# A helical minibinder against a PBDC1 homolog

The binder covers a surface of the target, a PBDC1 homolog from leotiomyceta, where helices meet short strands and loops. Nonpolar side chains line its middle, with charged ones around the rim. The 65-residue binder faces it mainly with helices 2 and 3 and the loop between them.

Target: MSKPFNPEEAENLEDMEKQFAVKAVEHLMTYWAILEKVKGSQLRLTKQDDDIYNSFMEAFPDFDPAGTLVEDEMKSKAGKEKWRNWMMKWNKIDDFNFGTMIRTRADAEYDQDTTIFGVRMQFYAVEIARNRAGLNDWIYEKAQKASS

Starting binder: QSLKELIKEIIEYLEKLLEKNPNDKKKRLEIRFLIKIFESILKGKLDKEEEKMAIIFAKFFFKNQ

The predicted pose of the binder on its target:
Amino acid sequence: MSKPFNPEEAENLEDMEKQFAVKAVEHLMTYWAILEKVKGSQLRLTKQDDDIYNSFMEAFPDFDPAGTLVEDEMKSKAGKEKWRNWMMKWNKIDDFNFGTMIRTRADAEYDQDTTIFGVRMQFYAVEIARNRAGLNDWIYEKAQKASS
Amino acid sequence: QSLKELIKEIIEYLEKLLEKNPNDKKKRLEIRFLIKIFESILKGKLDKEEEKMAIIFAKFFFKNQ
């Protein structure tokens, strides 16, 4: 079924644009640039990283930061419900539900084949865990070699 | 004709646009984000709000080129 374009709906969706797309690209570019200059294992993403990490690992005890996120599992009814139940604890973080891209593996770059569309709170959970495990440090190391 | 076919055409255009912009990191990330979103629509993985955002982002992206 086609979605007819409606100018009034487009104007109302500018707020959604701020949540999902335009801010996501700027945020991801900033994050990547920081990882190129500072090892992820030494990086804090929020003022609440410790609480987020501990809560996430408690709610997702089988999460493996070195593993591969499976989009069909995350986007399934059960997967969405589990993520929502955890994310609602953090609804006072201003950008918790902004749209973003989440890499399926820590050793990938941002590309259409290696990402899942999600929200900022999922990004924080996954990337804090990856950073603490040192799994993003290769980005720094690669950037240092390119500068040499 | 169908919305699905239109989305496939948009993805093909975006893939060509990537090839034409090998050095613009911001534009390349915007294009990759759009491709992933439109592919997700084809696979039925996005809800209605996410689909609306994809259309708006595409509109702003092409308007500002």

All structures and binding effects here are computed, and only experiments could confirm them. Every swap is in the binder, and each design is compared with the baseline, the best design up to that point.

## The connecting loop and its flanking helices

With K45→Y/I56→M, predicted affinity rises sharply. In the binder's loop, K45 forms salt bridges with target E71 and D72. The tyrosine instead lies against both and against target K75, hydrogen bonds to D72, and makes a backbone hydrogen bond to target K80. In helix 3, M56 only grazes target E17 and K18, whereas isoleucine rested on L13 and E17. The loop contacts are the likelier source of the gain, though neither swap is tried alone. Both enter the baseline.

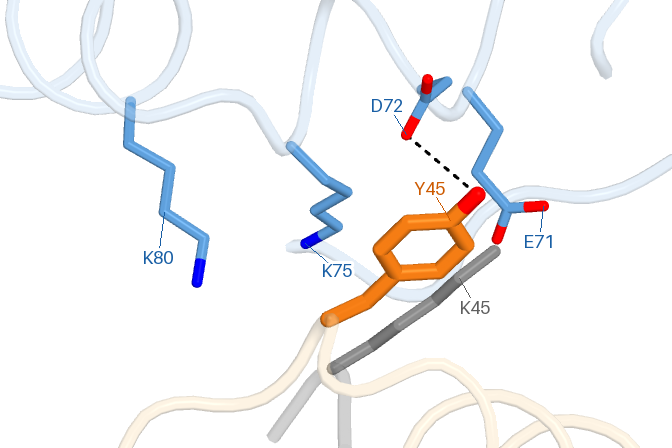
K45→Y beside target E71, D72, K75 and K80, with the old side chain gray, the new one orange and target residues blue. Each close-up shows one of several predicted models, with close polar atoms joined by dashes; the text goes by what most predictions agree on, which may be fewer bonds.

E30→W/K43→E, both in helix 2, is predicted to diminish binding. Tryptophan keeps the glutamate's contact with target V25 and also reaches A21. At position 43, however, an acid now sits near target E71, and repulsion may outweigh the added nonpolar contact. The baseline stays.

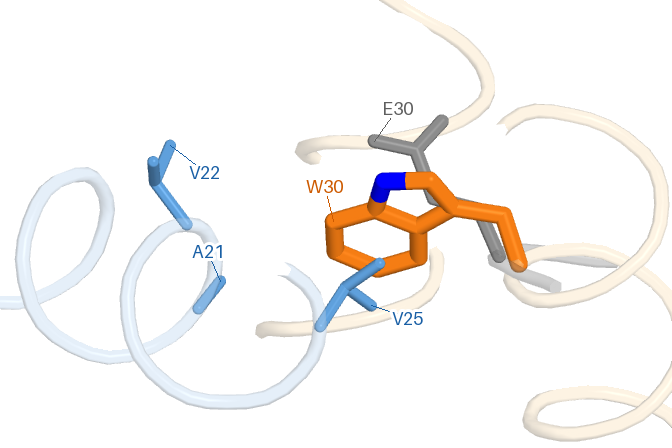
E30→W with target A21, V22 and V25.

A54→G is expected to give a much stronger binder, and it joins the baseline. Neither residue at this helix 3 position touches the target consistently. Nearby, binder M53 gains contact with target F98, and binder F57 with target A24. Losing the methyl group may let the helix settle differently, but the contacts leave the size of the gain unexplained.

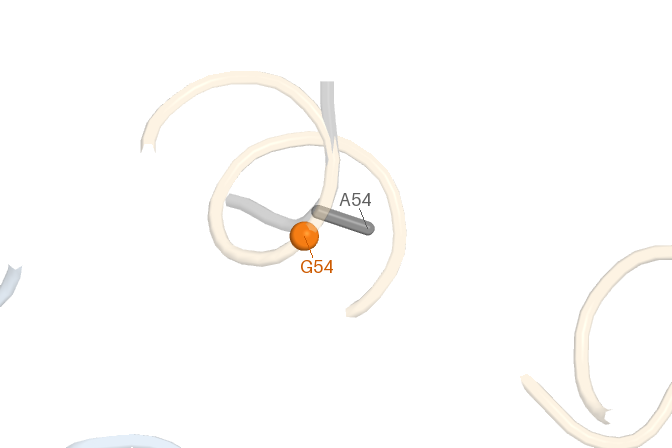
A54→G, with no target residue close enough to be drawn.

## Helix 3 and the target's strand edge

The modelled interface deteriorates severely with R32→K/E50→V/F60→L, and the design is dropped. The variant cannot be placed reliably, so only the old contacts are known. Binder R32 pairs with target D111, binder E50 bridges to target K75 and lies against F117, and binder F60 covers target A21 and V22. Lysine preserves the charge, making the lost acid or the lost ring more plausible causes.

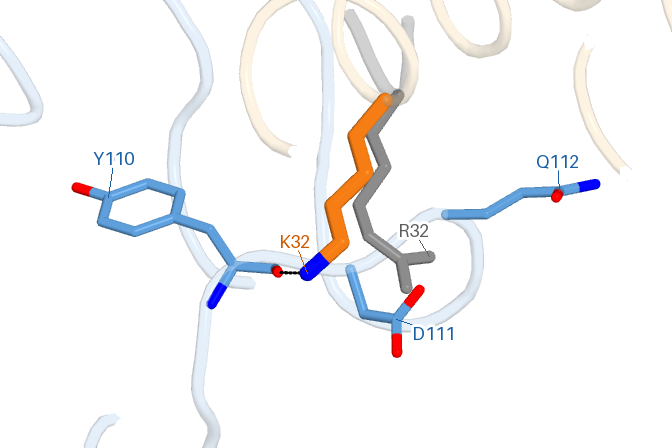
R32→K with target Y110, D111 and Q112.

Predicted affinity falls steeply with M53→S alone. Methionine reaches target F20, F98 and G99, where a helix meets the start of a strand. Serine merely brushes F20, and binder F33 also loses target V25. The side chain is probably too short to span the gap, and the baseline keeps methionine.

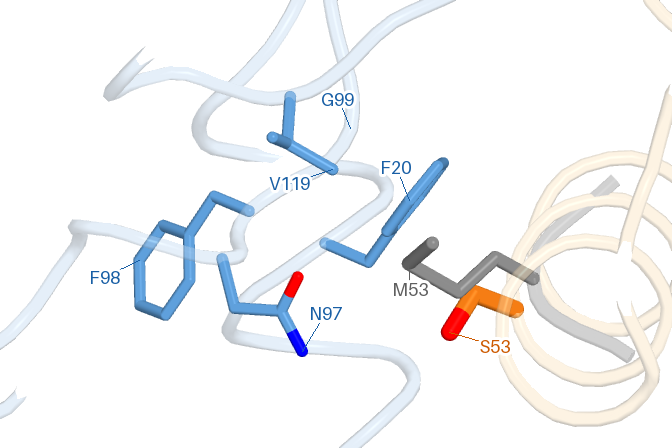
M53→S with target F20, N97, F98, G99 and V119.

E50→V/M53→V/M56→N yields far weaker predicted binding and is set aside. No dependable arrangement of the complex emerges. The swaps remove the acid that pairs with target K75, shorten the residue reaching target F98, and replace the methionine lying on target E17 and F20. Both designs containing V50 fare badly, but neither isolates it.

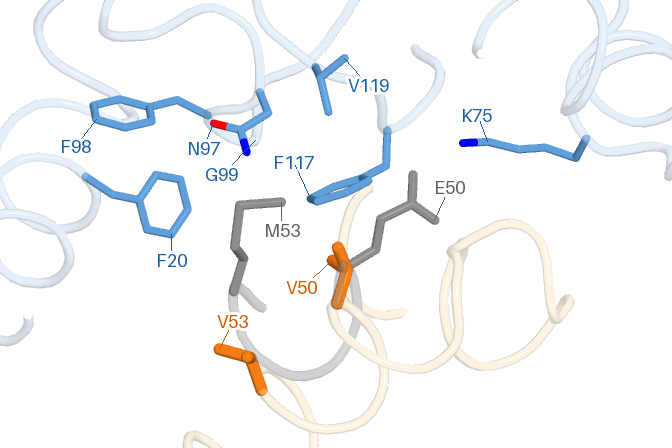
M53→V and E50→V, laid onto the earlier design's pose, with target F20, K75, N97, F98, G99, F117 and V119.

## Helix 2 across the central patch

K26→I/E30→L/E39→N is predicted to diminish binding greatly, so the baseline holds. Isoleucine still meets target M29 but cannot form the lysine's salt bridge with target E26. Binder L30 has only a marginal hold on target V25, and N39 loses the glutamate's faint contact with target Q112. Binder L29 also leaves target V25 and M101, while F33 trades target A24 for L28 and Y110. The added hydrophobicity does not seem to repay the lost charge pair and altered fit.

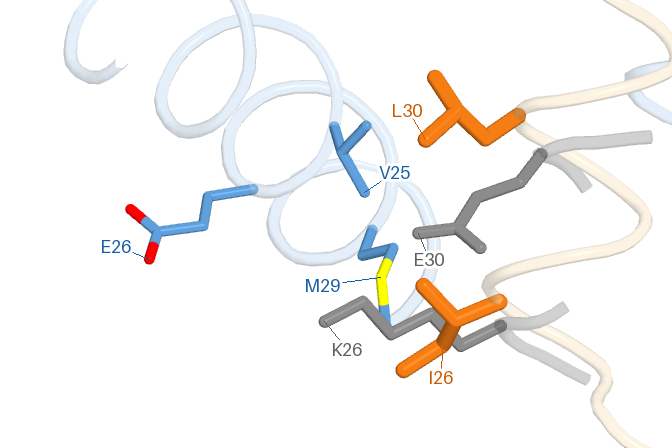
K26→I and E30→L with target V25, E26 and M29.

K26→R/I35→F is expected to be a much weaker binder and is not kept. Locally little is lost: arginine retains target E26 and M29 and adds V25, while phenylalanine meets target Q112 as isoleucine did. Yet the binder moves on the surface, separating its K36 from target Q112 and its E50 from target K75 and F117. The larger side chains may force this displacement.

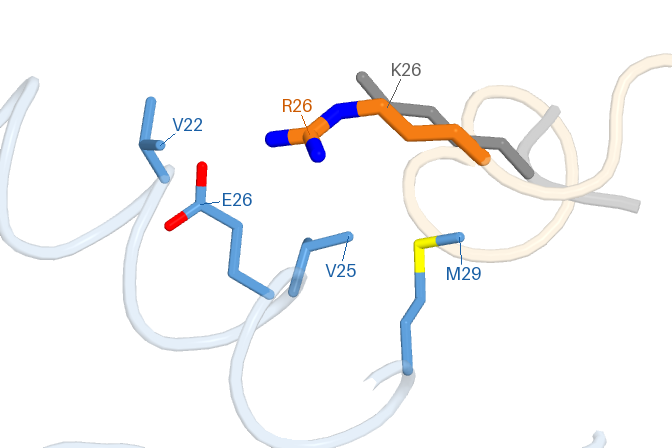
K26→R with target V22, V25, E26 and M29.

With K36→E/F60→Y, predicted affinity falls a long way, and the baseline is unchanged. Binder K36 bridges to target E71, runs along Q112, T115 and I116, and hydrogen bonds to the T115 backbone. Glutamate finds hydrogen bonds to T115 and the F117 backbone, but brings negative charge near target E71 and D113. Binder Y60 keeps target V22 and exchanges A21 for K18, and binder E50 loses its salt bridge. Charge reversal is the likeliest cause.

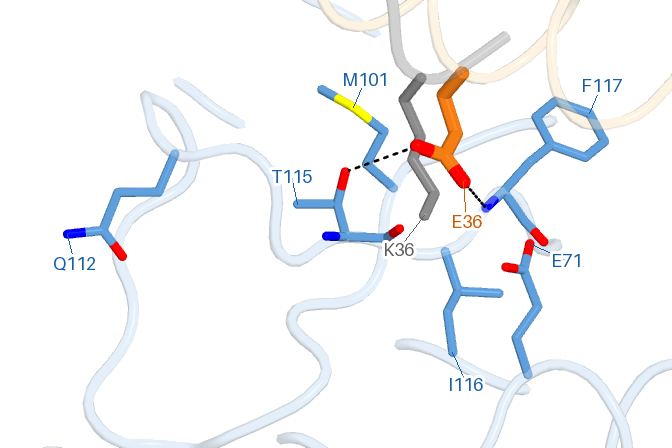
K36→E with target E71, M101, Q112, T115, I116 and F117.

F33→V/S40→A makes predicted binding much weaker and is discarded. The F33 ring sits among target A24, V25, T100, M101 and F117, of which valine reaches only M101. Position 40 has little contact as either serine or alanine, so the vacated nonpolar site probably accounts for most of the loss.

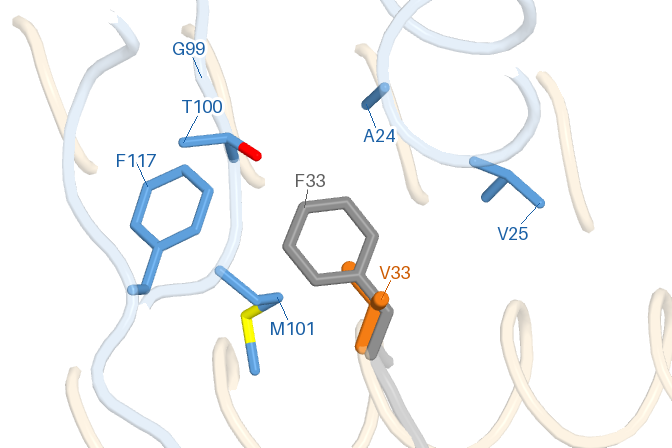
F33→V with target A24, V25, G99, T100, M101 and F117.

Under K36→W/M53→H, the modelled interface deteriorates drastically, and neither swap is retained. The binder's position becomes too uncertain to assign contacts. Tryptophan cannot replace the lysine's salt bridge to target E71, and both new rings may fit poorly where flexible chains lay, along target T115 and beside F98.

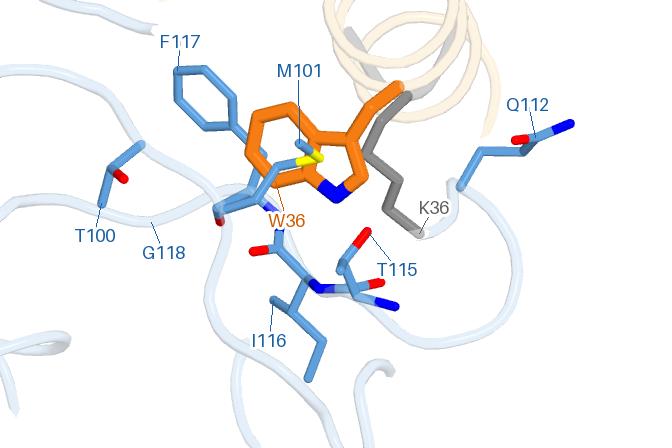
K36→W, laid onto the earlier design's pose, with target T100, M101, Q112, T115, I116, F117 and G118.

## The polar rim and neighbouring nonpolar contacts

R32→V/K43→Y/Y45→L is expected to bind far more weakly, leaving the baseline in place. Valine touches target M101, D111 and Q112 but forfeits the arginine's salt bridge to D111. Neither Y43 nor L45 stays on the target, so the loop tyrosine's hold on target E71, D72, K75 and K80 disappears. The binder also repositions, and its K26 loses target E26. Giving up polar anchors on separate parts of the rim probably loosens the whole fit.

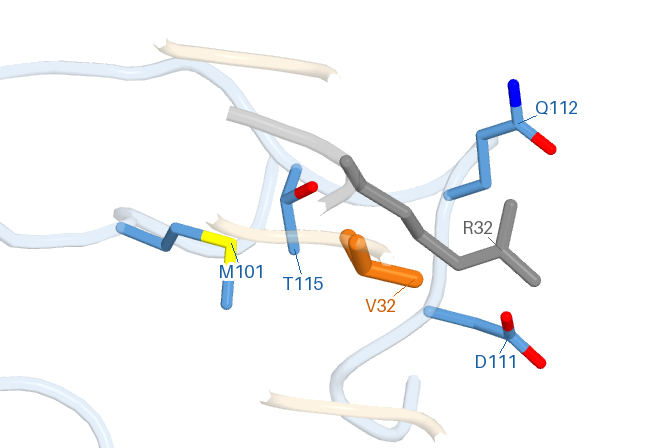
R32→V, with the old binder laid onto the new pose, beside target M101, D111, Q112 and T115.

R32→K/M53→Q/F60→Y is predicted to boost binding and becomes the baseline. Lysine maintains the salt bridge to target D111, and tyrosine keeps target V22 while releasing A21. Glutamine exchanges the methionine's nonpolar contacts for hydrogen bonds to the backbone of target N97 and G99. Its amide appears to suit that backbone while supplying the reach serine lacked, although no swap can be credited alone. K32 and Y60 each appeared in a poorer design, which suggests that their companion swaps drove those losses.

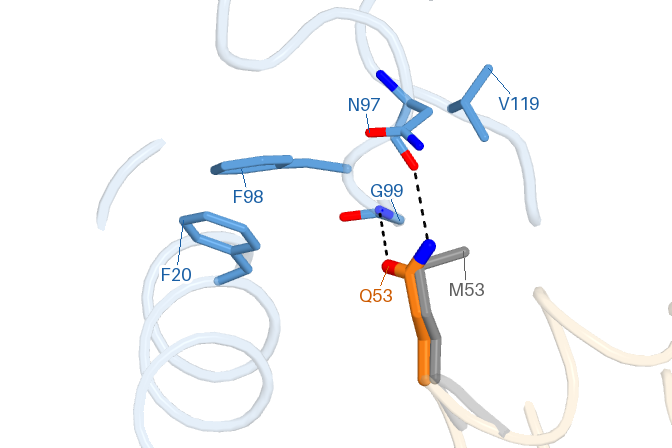
M53→Q with target F20, N97, F98, G99 and V119.

Predicted affinity falls heavily with L29→A, which is not adopted. The helix 2 leucine rests on target V25, whereas alanine meets target M29 instead. Farther along, binder K43 loses the salt bridge it now makes with target E71. Leucine's bulk probably helps seat the helix.

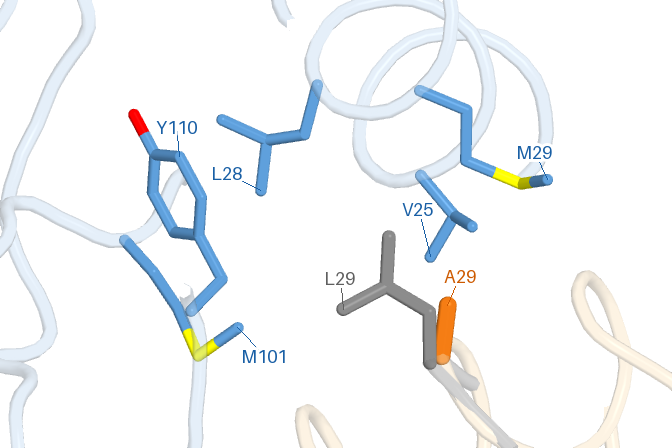
L29→A with target V25, L28, M29, M101 and Y110.

M56→K leaves predicted binding essentially unchanged, and the baseline retains methionine. Lysine turns a packing contact with target E17 into a salt bridge. Meanwhile binder K36 loses target I116, and binder E50 its bridge to target K75, so gains and losses may cancel.

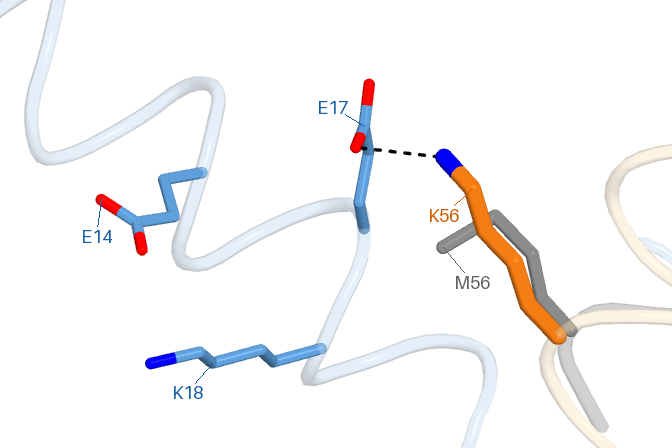
M56→K with target E14, E17 and K18.

F33→M/F57→Y is predicted to diminish binding substantially and is not carried forward. Methionine keeps target M101 but turns toward L28, D111 and T115, abandoning A24, V25, T100 and F117. In helix 3, tyrosine retains target V25 and loses A21. Binder K36 also loses its packing against target T115 and I116. As with valine, a nonpolar replacement seems unable to reproduce the F33 ring's fit, though Y57 may share the responsibility.

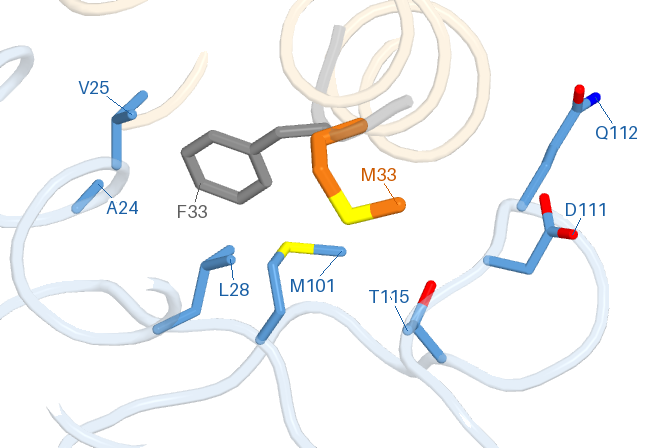
F33→M with target A24, V25, L28, M101, D111, Q112 and T115.

## What this surface wants from a binder

The best design carries R32→K/K45→Y/M53→Q/A54→G/I56→M/F60→Y. Its interface is modelled with confidence, and its predicted binding is far stronger than that of the starting design.

Final binder: QSLKELIKEIIEYLEKLLEKNPNDKKKRLEIKFLIKIFESILKGYLDKEEEKQGIMFAKYFFKNQ

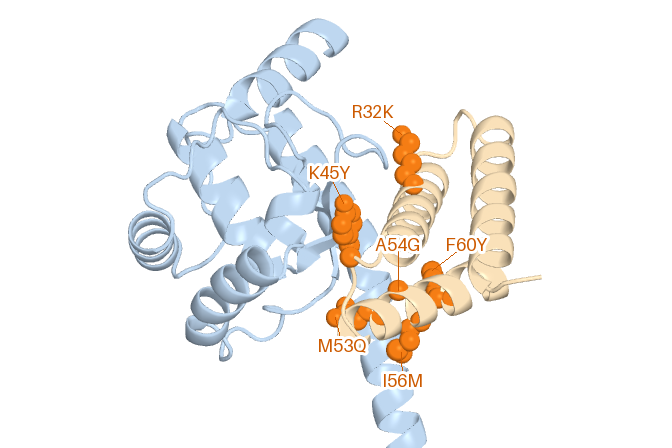
The whole final complex, with the target pale blue, the binder pale orange and side chains that differ from the start as orange spheres.

The predictions favor a nonpolar centre, with binder F33 among target A24, V25, T100, M101 and F117. Binder L29 and F57 support it on the target helix, and I37 and L46 cover target F117. Around this centre they favor complementary charges: binder K26 for target E26, lysine or arginine at 32 for D111, K36 and K43 for E71, and E50 for K75.

In the loop, the predictions prefer tyrosine at 45, combining ring contact with hydrogen bonding. Position 53 appears to need reach, with the best design using glutamine to bond to the target backbone, and glycine outperforms alanine at 54. Position 56 accepts methionine or lysine, and 60 accommodates phenylalanine or tyrosine.

The predictions argue most directly against shrinking L29 or placing serine at 53. Designs with several swaps also caution against replacing F33, putting acids near target E71, adding bulk at 26 and 35 together, and trading the rim's polar anchors for hydrophobic side chains.